# Interface mutations in a minibinder against tubulin-specific chaperone A

The starting design was a 67-residue helical minibinder, modelled with its second and third helices lying against a helical surface of tubulin-specific chaperone A from Alveolata. All structures and binding effects described here were computed, not measured in a laboratory.

Target sequence: MPLDPALKQLQIKVGAAKRTKKEYEAYVKEEGTQRSKIDAMRTTGEEEADIKKQMEVLNDTLTVLPDARHRLQKYATELRDFLAESHQEVPVVEGEDPEVQIILEARQLLREVDQTLGTQTAEEEPAEDVAGTGGTADVGDF

Starting binder sequence: SNEELIAELIRTGEALLAASGDEAIDLRERFAQLYGEIIPAEGLSDEQAERALNFNREVNRKYRARQ

Folding the sequences together gives this model.
Amino acid sequence: MPLDPALKQLQIKVGAAKRTKKEYEAYVKEEGTQRSKIDAMRTTGEEEADIKKQMEVLNDTLTVLPDARHRLQKYATELRDFLAESHQEVPVVEGEDPEVQIILEARQLLREVDQTLGTQTAEEEPAEDVAGTGGTADVGDF
Amino acid sequence: SNEELIAELIRTGEALLAASGDEAIDLRERFAQLYGEIIPAEGLSDEQAERALNFNREVNRKYRARQ
Repeated sequence: MPLDPALKQLQIKVGAAKRTKKEYEAYVKEEGTQRSKIDAMRTTGEEEADIKKQMEVLNDTLTVLPDARHRLQKYATELRDFLAESHQEVPVVEGEDPEVQIILEARQLLREVDQTLGTQTAEEEPAEDVAGTGGTADVGDF
Repeated sequence: SNEELIAELIRTGEALLAASGDEAIDLRERFAQLYGEIIPAEGLSDEQAERALNFNREVNRKYRARQ
């Protein structure tokens, strides 16, 4: 059977939120990897010029993170608002119905987004000047 | 259409990589706006989304490497 128009819109919004979550998480992972590499380079005493090149790579990732986070926040909010409206018109029960499965997927996705954004909200505040000399702006302190 | 939006994204990204100064700043804003229109576009296929995501990542990497 064809999907209800509201469920079609829900499917589209789930897609947008899922894609932006994946993109944001990839950048966060890149940041973590780059920071670990810089820390290891300093511990092993690698040359300052090599460390500086790695810090430039990190700065590039940090430059794109705010935009990626903003896009995810936007689509998560749109999905959340739409789901609240659609929820009132379509009974939500656990079951094998494809329409229920899309709603359950959307709810799970939003829980995952909240976890992702909650963790990264704390990190995002200190991060703009990491390209300095030591990365002291974000040492993993909360 | 979604293919036309992606084509415009590609043209804008290429122009950005060729530009400098204030022109590059304007083009970066336009590039980001186009990307933001594509990701939630109705009827965007997974293949189309992947192309836009990969191109956006490539442009950002190349732009940084030129500094």

Residues belong to the binder unless identified as the target's. On helix 2, Y35 hydrogen-bonded to target E23, I39 made a backbone hydrogen bond with target R19, and P40 rested against target Y75. On helix 3, A49 lay against target R19, L53 and N56 met target E23, R57 formed a salt bridge with target E30, and R64 contacted target D60. Each variant was made from, and compared with, the best design up to that point, called the working design.

## The central face of helix 3

With L53→V and R57→K, the binder was predicted to hold the target less firmly. Both mutations shortened side chains that had reached the target's E23 and E30. The variant could not be placed reliably on the target, so its new contacts were unknown.

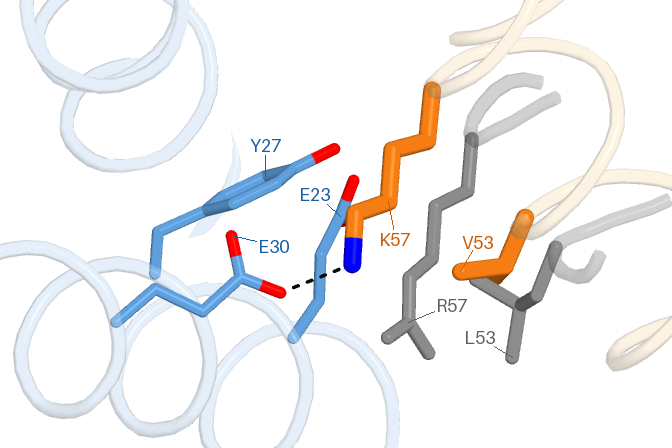
L53→V and R57→K are shown near target E23, Y27 and E30, with old side chains in gray, new ones in orange and target residues in blue. Each close-up shows one of several predicted models, with close polar atoms joined by dashes; the text counts only contacts that most of the models share.

When R28→S and N60→A were introduced, the computed verdict was impairment. R28 on helix 2 had made no consistent contact, and N60 on helix 3 had only grazed target Y27. No dependable binding arrangement emerged, and these sparse contacts did not explain why.

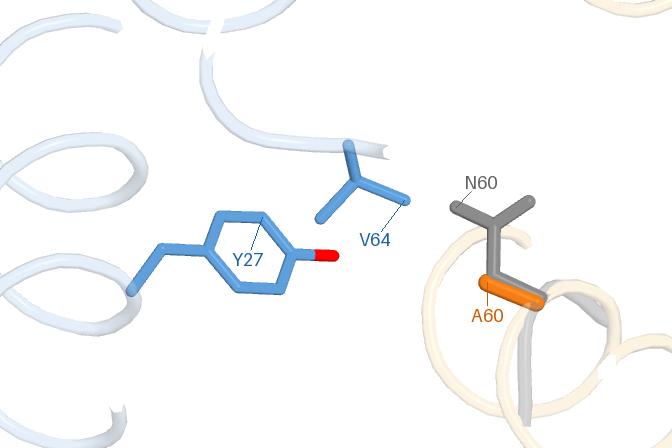
N60→A is overlaid on the earlier design's pose, near target Y27 and V64.

Introducing E50→D and N56→Y greatly raised predicted binding. D50 formed a salt bridge with target K22 that the longer glutamate had not made, whereas Y56 gave up the hydrogen bond to target E23 and found no steady partner. I39 also gained packing against target A16 and T20. The new charge pair plausibly helped, although neither mutation was tested alone. Both entered the working design.

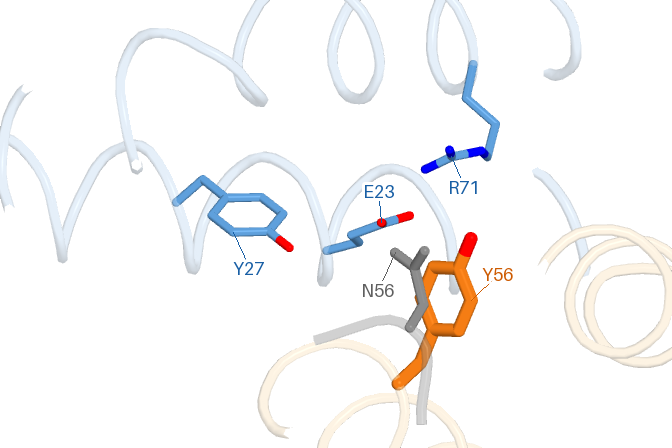
N56→Y is shown with target E23, Y27 and R71.

## The end of helix 2, the loop and helix 3

With I38→D and L44→Q, the modelled binder held the target far less firmly. The loop residue L44 had both packed against target R19 and made a backbone hydrogen bond with it, while I38 on helix 2 had brushed the same arginine. No reliable pose was found, perhaps because polar replacements removed the nonpolar surroundings of the arginine's hydrocarbon stem.

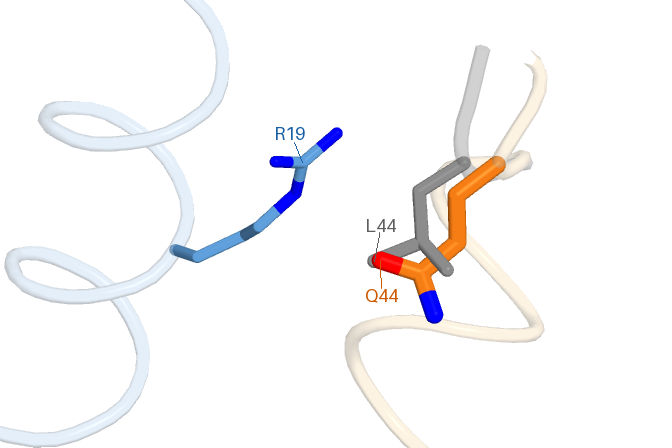
L44→Q is overlaid on the earlier design's pose, beside target R19.

For I39→K, L44→I and R57→G together, the prediction was severe impairment. I39 had nestled among target A16, T20, R71 and Y75, where a lysine would bring positive charge close to arginines. The other mutations reshaped the loop side chain beside target R19 and removed the one reaching target Y27 and E30. The variant's placement was uncertain, and the three effects could not be separated.

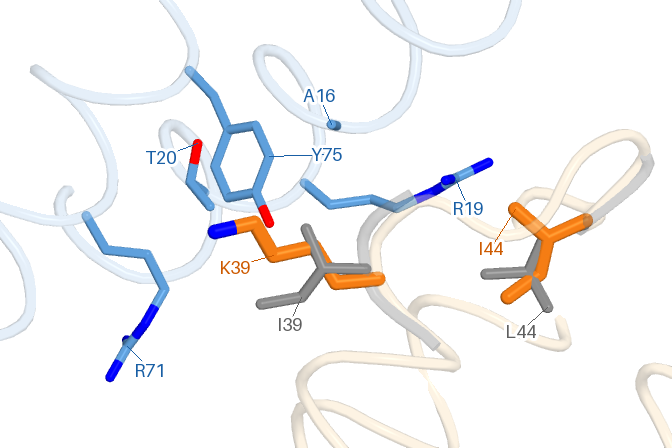
I39→K and L44→I are overlaid on the earlier design's pose, with target A16, R19, T20, R71 and Y75.

Introducing R57→E and R64→A sharply lowered computed binding. These arginines had formed salt bridges with target E30 and D60, respectively. Reversing one charge and deleting the other probably suited this acidic stretch poorly, though the resulting complex was too uncertain to inspect.

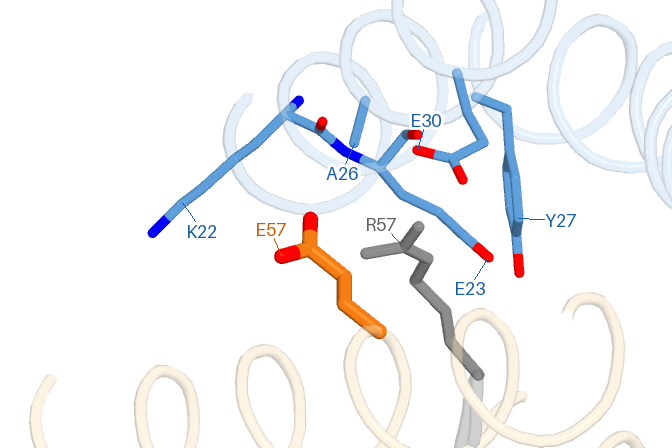
R57→E is shown with target K22, E23, A26, Y27 and E30.

With Y35→E, A49→L and L53→F, the expected hold on the target was much weaker. Y35 had lightly touched target E23, A49 had sat against target R19, and L53 against target K22 and E23. In the absence of a trustworthy pose, repulsion between glutamates and crowding by the two larger side chains remained conjectures.

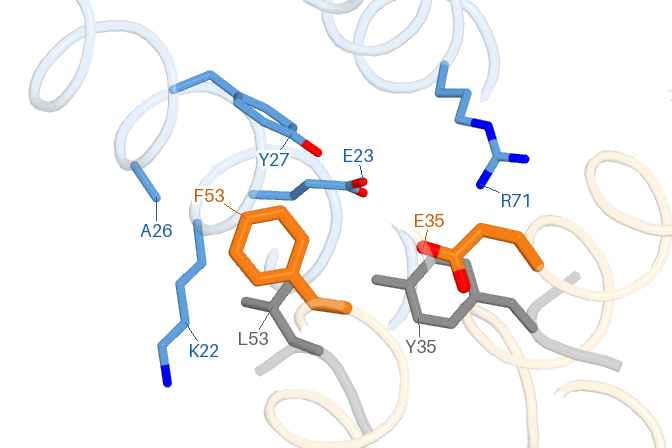
L53→F and Y35→E are shown with target K22, E23, A26, Y27 and R71.

## The surface around target Y75

When P40→V was introduced alone, the predicted result was impairment. Proline had skimmed target I12, A16, R19 and Y75. Valine packed against target Y75, but neighbouring I39 lost its contact with target T20, suggesting that the end of helix 2 sat less well in this background.

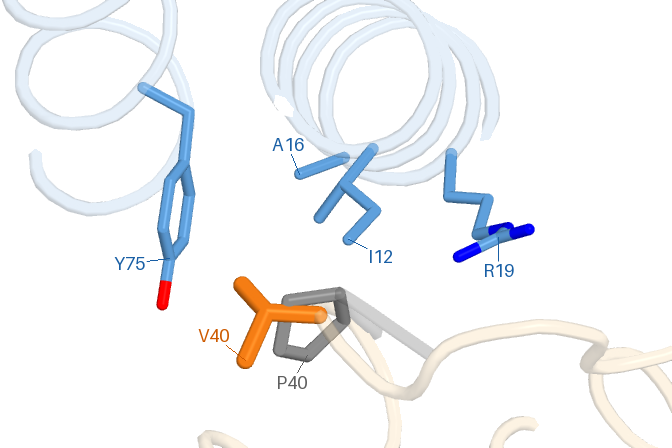
P40→V is shown with target I12, A16, R19 and Y75.

Introducing P40→T, L53→R and R57→E greatly reduced predicted binding. Threonine replaced the lightly contacting proline, arginine replaced a leucine beside target K22, and glutamate replaced the partner of target E30. The latter two could have brought like charges together, but no well-defined complex was available to confirm this.

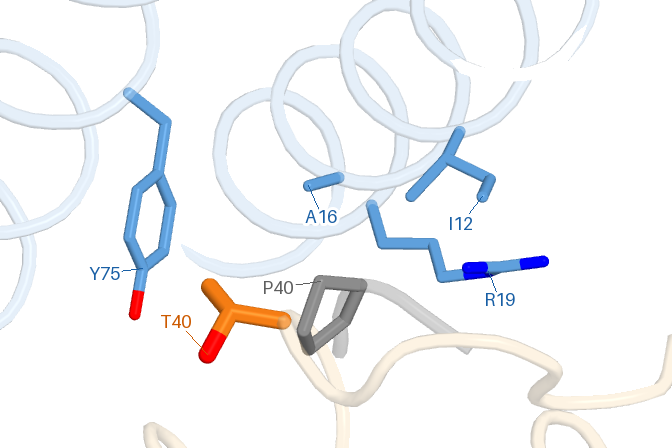
P40→T is shown with target I12, A16, R19 and Y75.

With G36→E, P40→V and Y56→N, the binder was predicted to hold the target more firmly. Where glycine on helix 2 had scarcely reached target Y75, E36 hydrogen-bonded to it and formed a salt bridge with target R71. V40 packed against the same tyrosine, and the restored N56 grazed target E23. Elsewhere, D46 paired with target K18, and I39 exchanged packing against target T20 for target R19. Since P40→V alone had been unfavourable, E36 was a plausible contributor, though its effect was not isolated. All three mutations were carried forward.

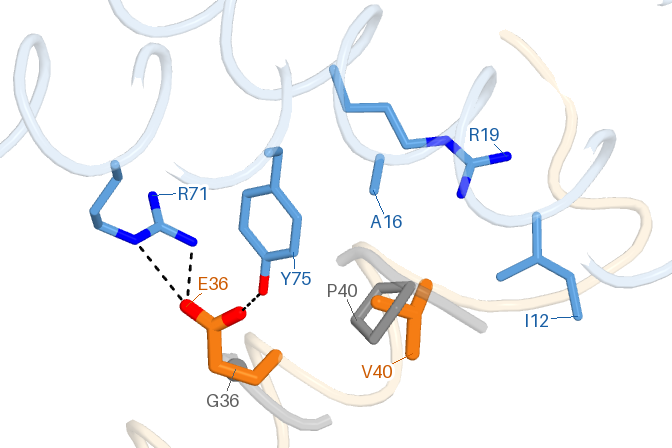
P40→V and G36→E are shown with target I12, A16, R19, R71 and Y75.

## Helix 1, behind the interface

For L9→F, the computed verdict was improvement. Neither side chain made steady contact with the target, but I39 regained packing against target T20 in place of target R19. The larger ring may have acted indirectly, by adjusting how the binder's helices fitted together. F9 was kept in the working design.

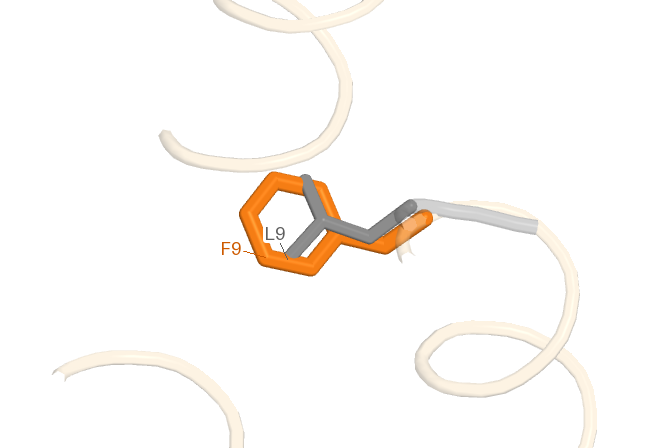
L9→F is shown, with no target residue near enough to be drawn.

## Polar contacts across the interface

Introducing E42→D, N56→T and R57→E markedly lowered modelled binding. In the loop, D42 retained the salt bridge with target K8 and packing against target I12. T56 lost a faint contact with target E23, E57 lay against target Y27 as arginine had, and R64 lost contact with target V64. These modest changes did not readily explain so large a drop, although E57 may have been repelled by nearby target E30.

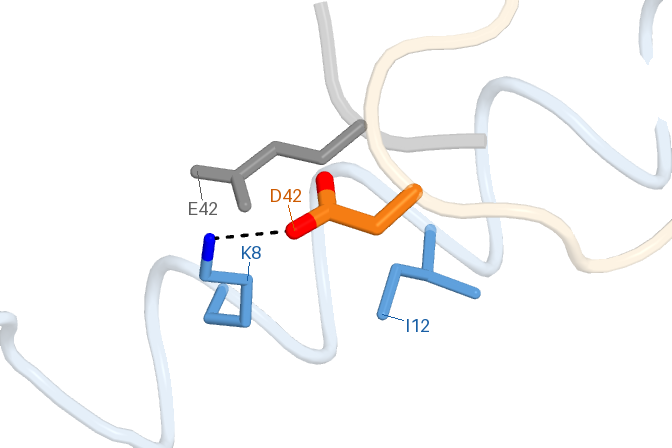
E42→D is shown with target K8 and I12.

With Y35→N and R61→Y, the predicted hold was far weaker. Y35 had hydrogen-bonded to target E23 and packed against both that residue and target R71, and the shorter asparagine kept none of this. On helix 3, Y61 replaced a salt bridge to target E30 with glancing contacts to target E30 and D60. New interactions of E36 with target K74 and N56 with target E23 evidently did not compensate.

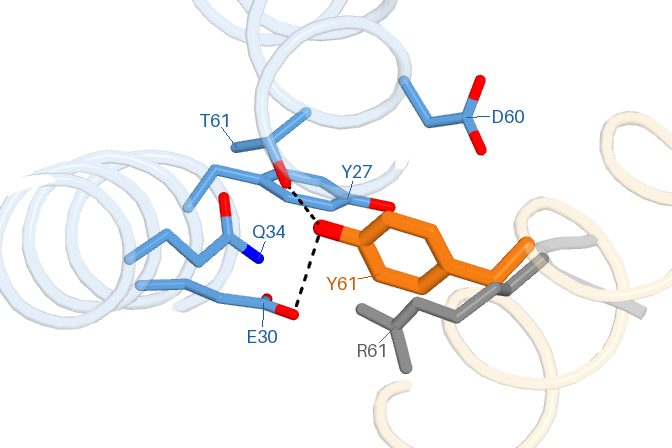
R61→Y is shown with target Y27, E30, Q34, D60 and T61.

When E36→D and R64→N were introduced, the computed outcome was strong impairment. D36 kept the negative charge but lost the salt bridge to target R71 and the hydrogen bond to target Y75, apparently for lack of reach. N64 merely brushed target T63, whereas arginine had paired with target D60 and lain against target V64.

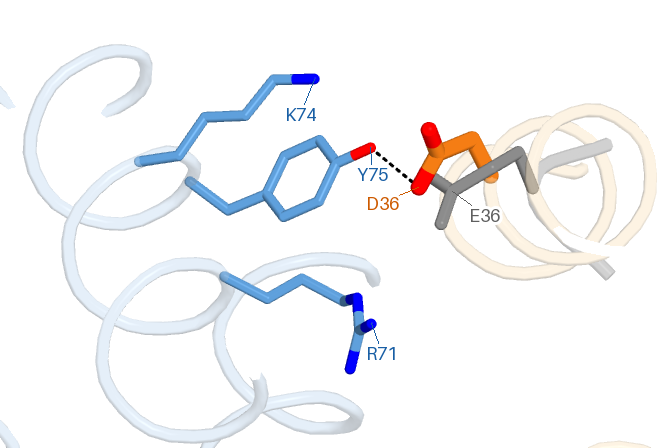
E36→D is shown with target R71, K74 and Y75.

## Nonpolar contacts on helices 2 and 3

Introducing V40→G lowered predicted binding. Glycine gave up the packing against target Y75 and made only marginal contact with target I12, A16 and R19, while I39 again lost target T20. A side chain here probably helped to seat the end of helix 2.

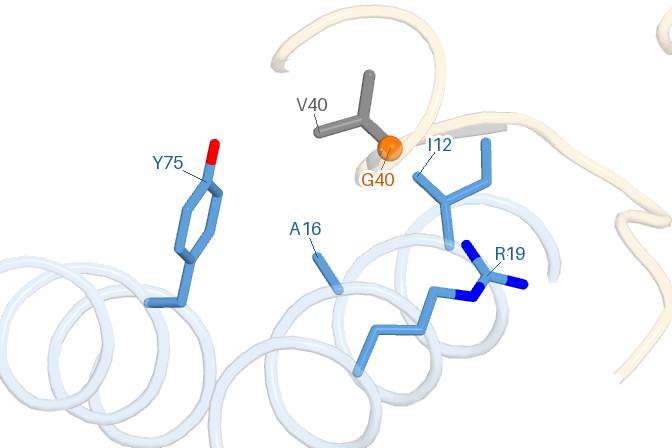
V40→G is shown with target I12, A16, R19 and Y75.

With E36→L, V40→T and Y63→L, the binder was expected to hold the target much less firmly. L36 and T40 both packed against target Y75, but leucine could supply neither of the glutamate's polar bonds. Position 63 on helix 3 had no steady contact before or after. I39 lost target A16 and T20, and L53 lost target K22, suggesting a wider loosening of the interface.

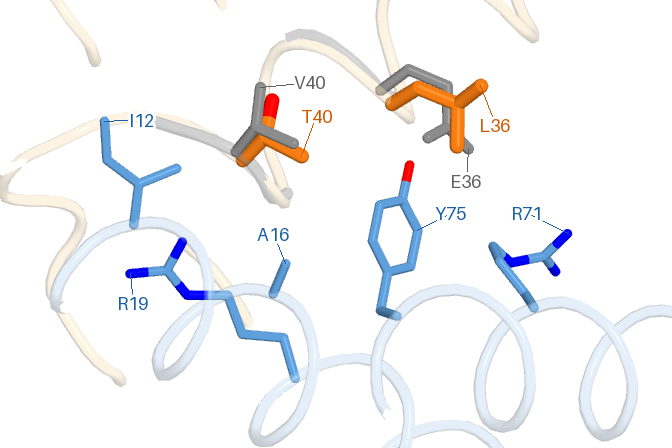
V40→T and E36→L are shown with target I12, A16, R19, R71 and Y75.

For L53→V alone, the prediction was impairment. Leucine had spanned target K22 and E23, whereas valine reached only the latter. The extra length probably allowed leucine to cover the hydrocarbon portions of both charged side chains.

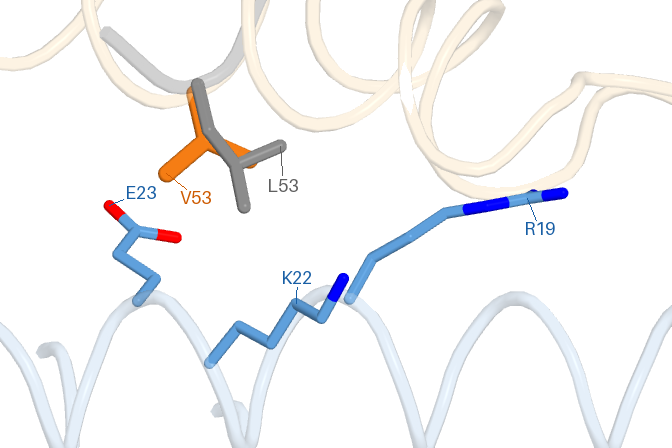
L53→V is shown with target R19, K22 and E23.

## The interface as a whole

The best design carried L9→F, G36→E, P40→V and E50→D, with position 56 returned to asparagine. It was predicted to bind far better than the starting design, through a confidently modelled interface.

Final binder sequence: SNEELIAEFIRTGEALLAASGDEAIDLRERFAQLYEEIIVAEGLSDEQADRALNFNREVNRKYRARQ

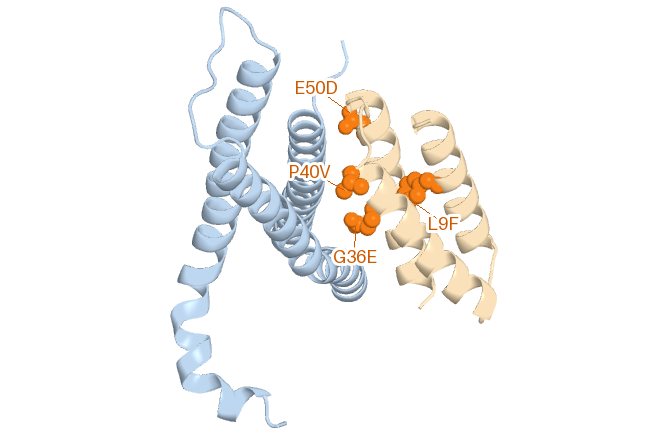
The final complex is shown with the target in pale blue, the binder in pale orange and the side chains that differ from the start as orange spheres.

The predictions favoured a closely packed centre, with I39 against target A16, T20 and Y75, a small A49 against target R19, and L53 across target K22 and E23. L44 also packed against target R19 and, like I39 and A41, made a backbone hydrogen bond with it. Y35 supplied a ring for packing and a hydrogen bond to target E23. Valine was preferred to glycine at position 40, but displaced proline successfully only alongside E36 and N56. Away from the target, phenylalanine was preferred to leucine at position 9.

Around this centre, the predictions favoured complementary charges of suitable length. The acidic E36, E42, D46 and D50 met target R71, K8, K18 and K22, respectively, while R61 and R64 met target E30 and D60, and R57 lay along target Y27. The predictions argued against shortening L53 or stripping the side chain from position 40. On the less certain evidence of combined mutations, they also disfavoured an acid at 57, polar or charged replacements at 38, 39 and 44, added bulk at 49 and 53, shorter side chains at 35 and 36, and loss of the arginines facing the target's acidic patch.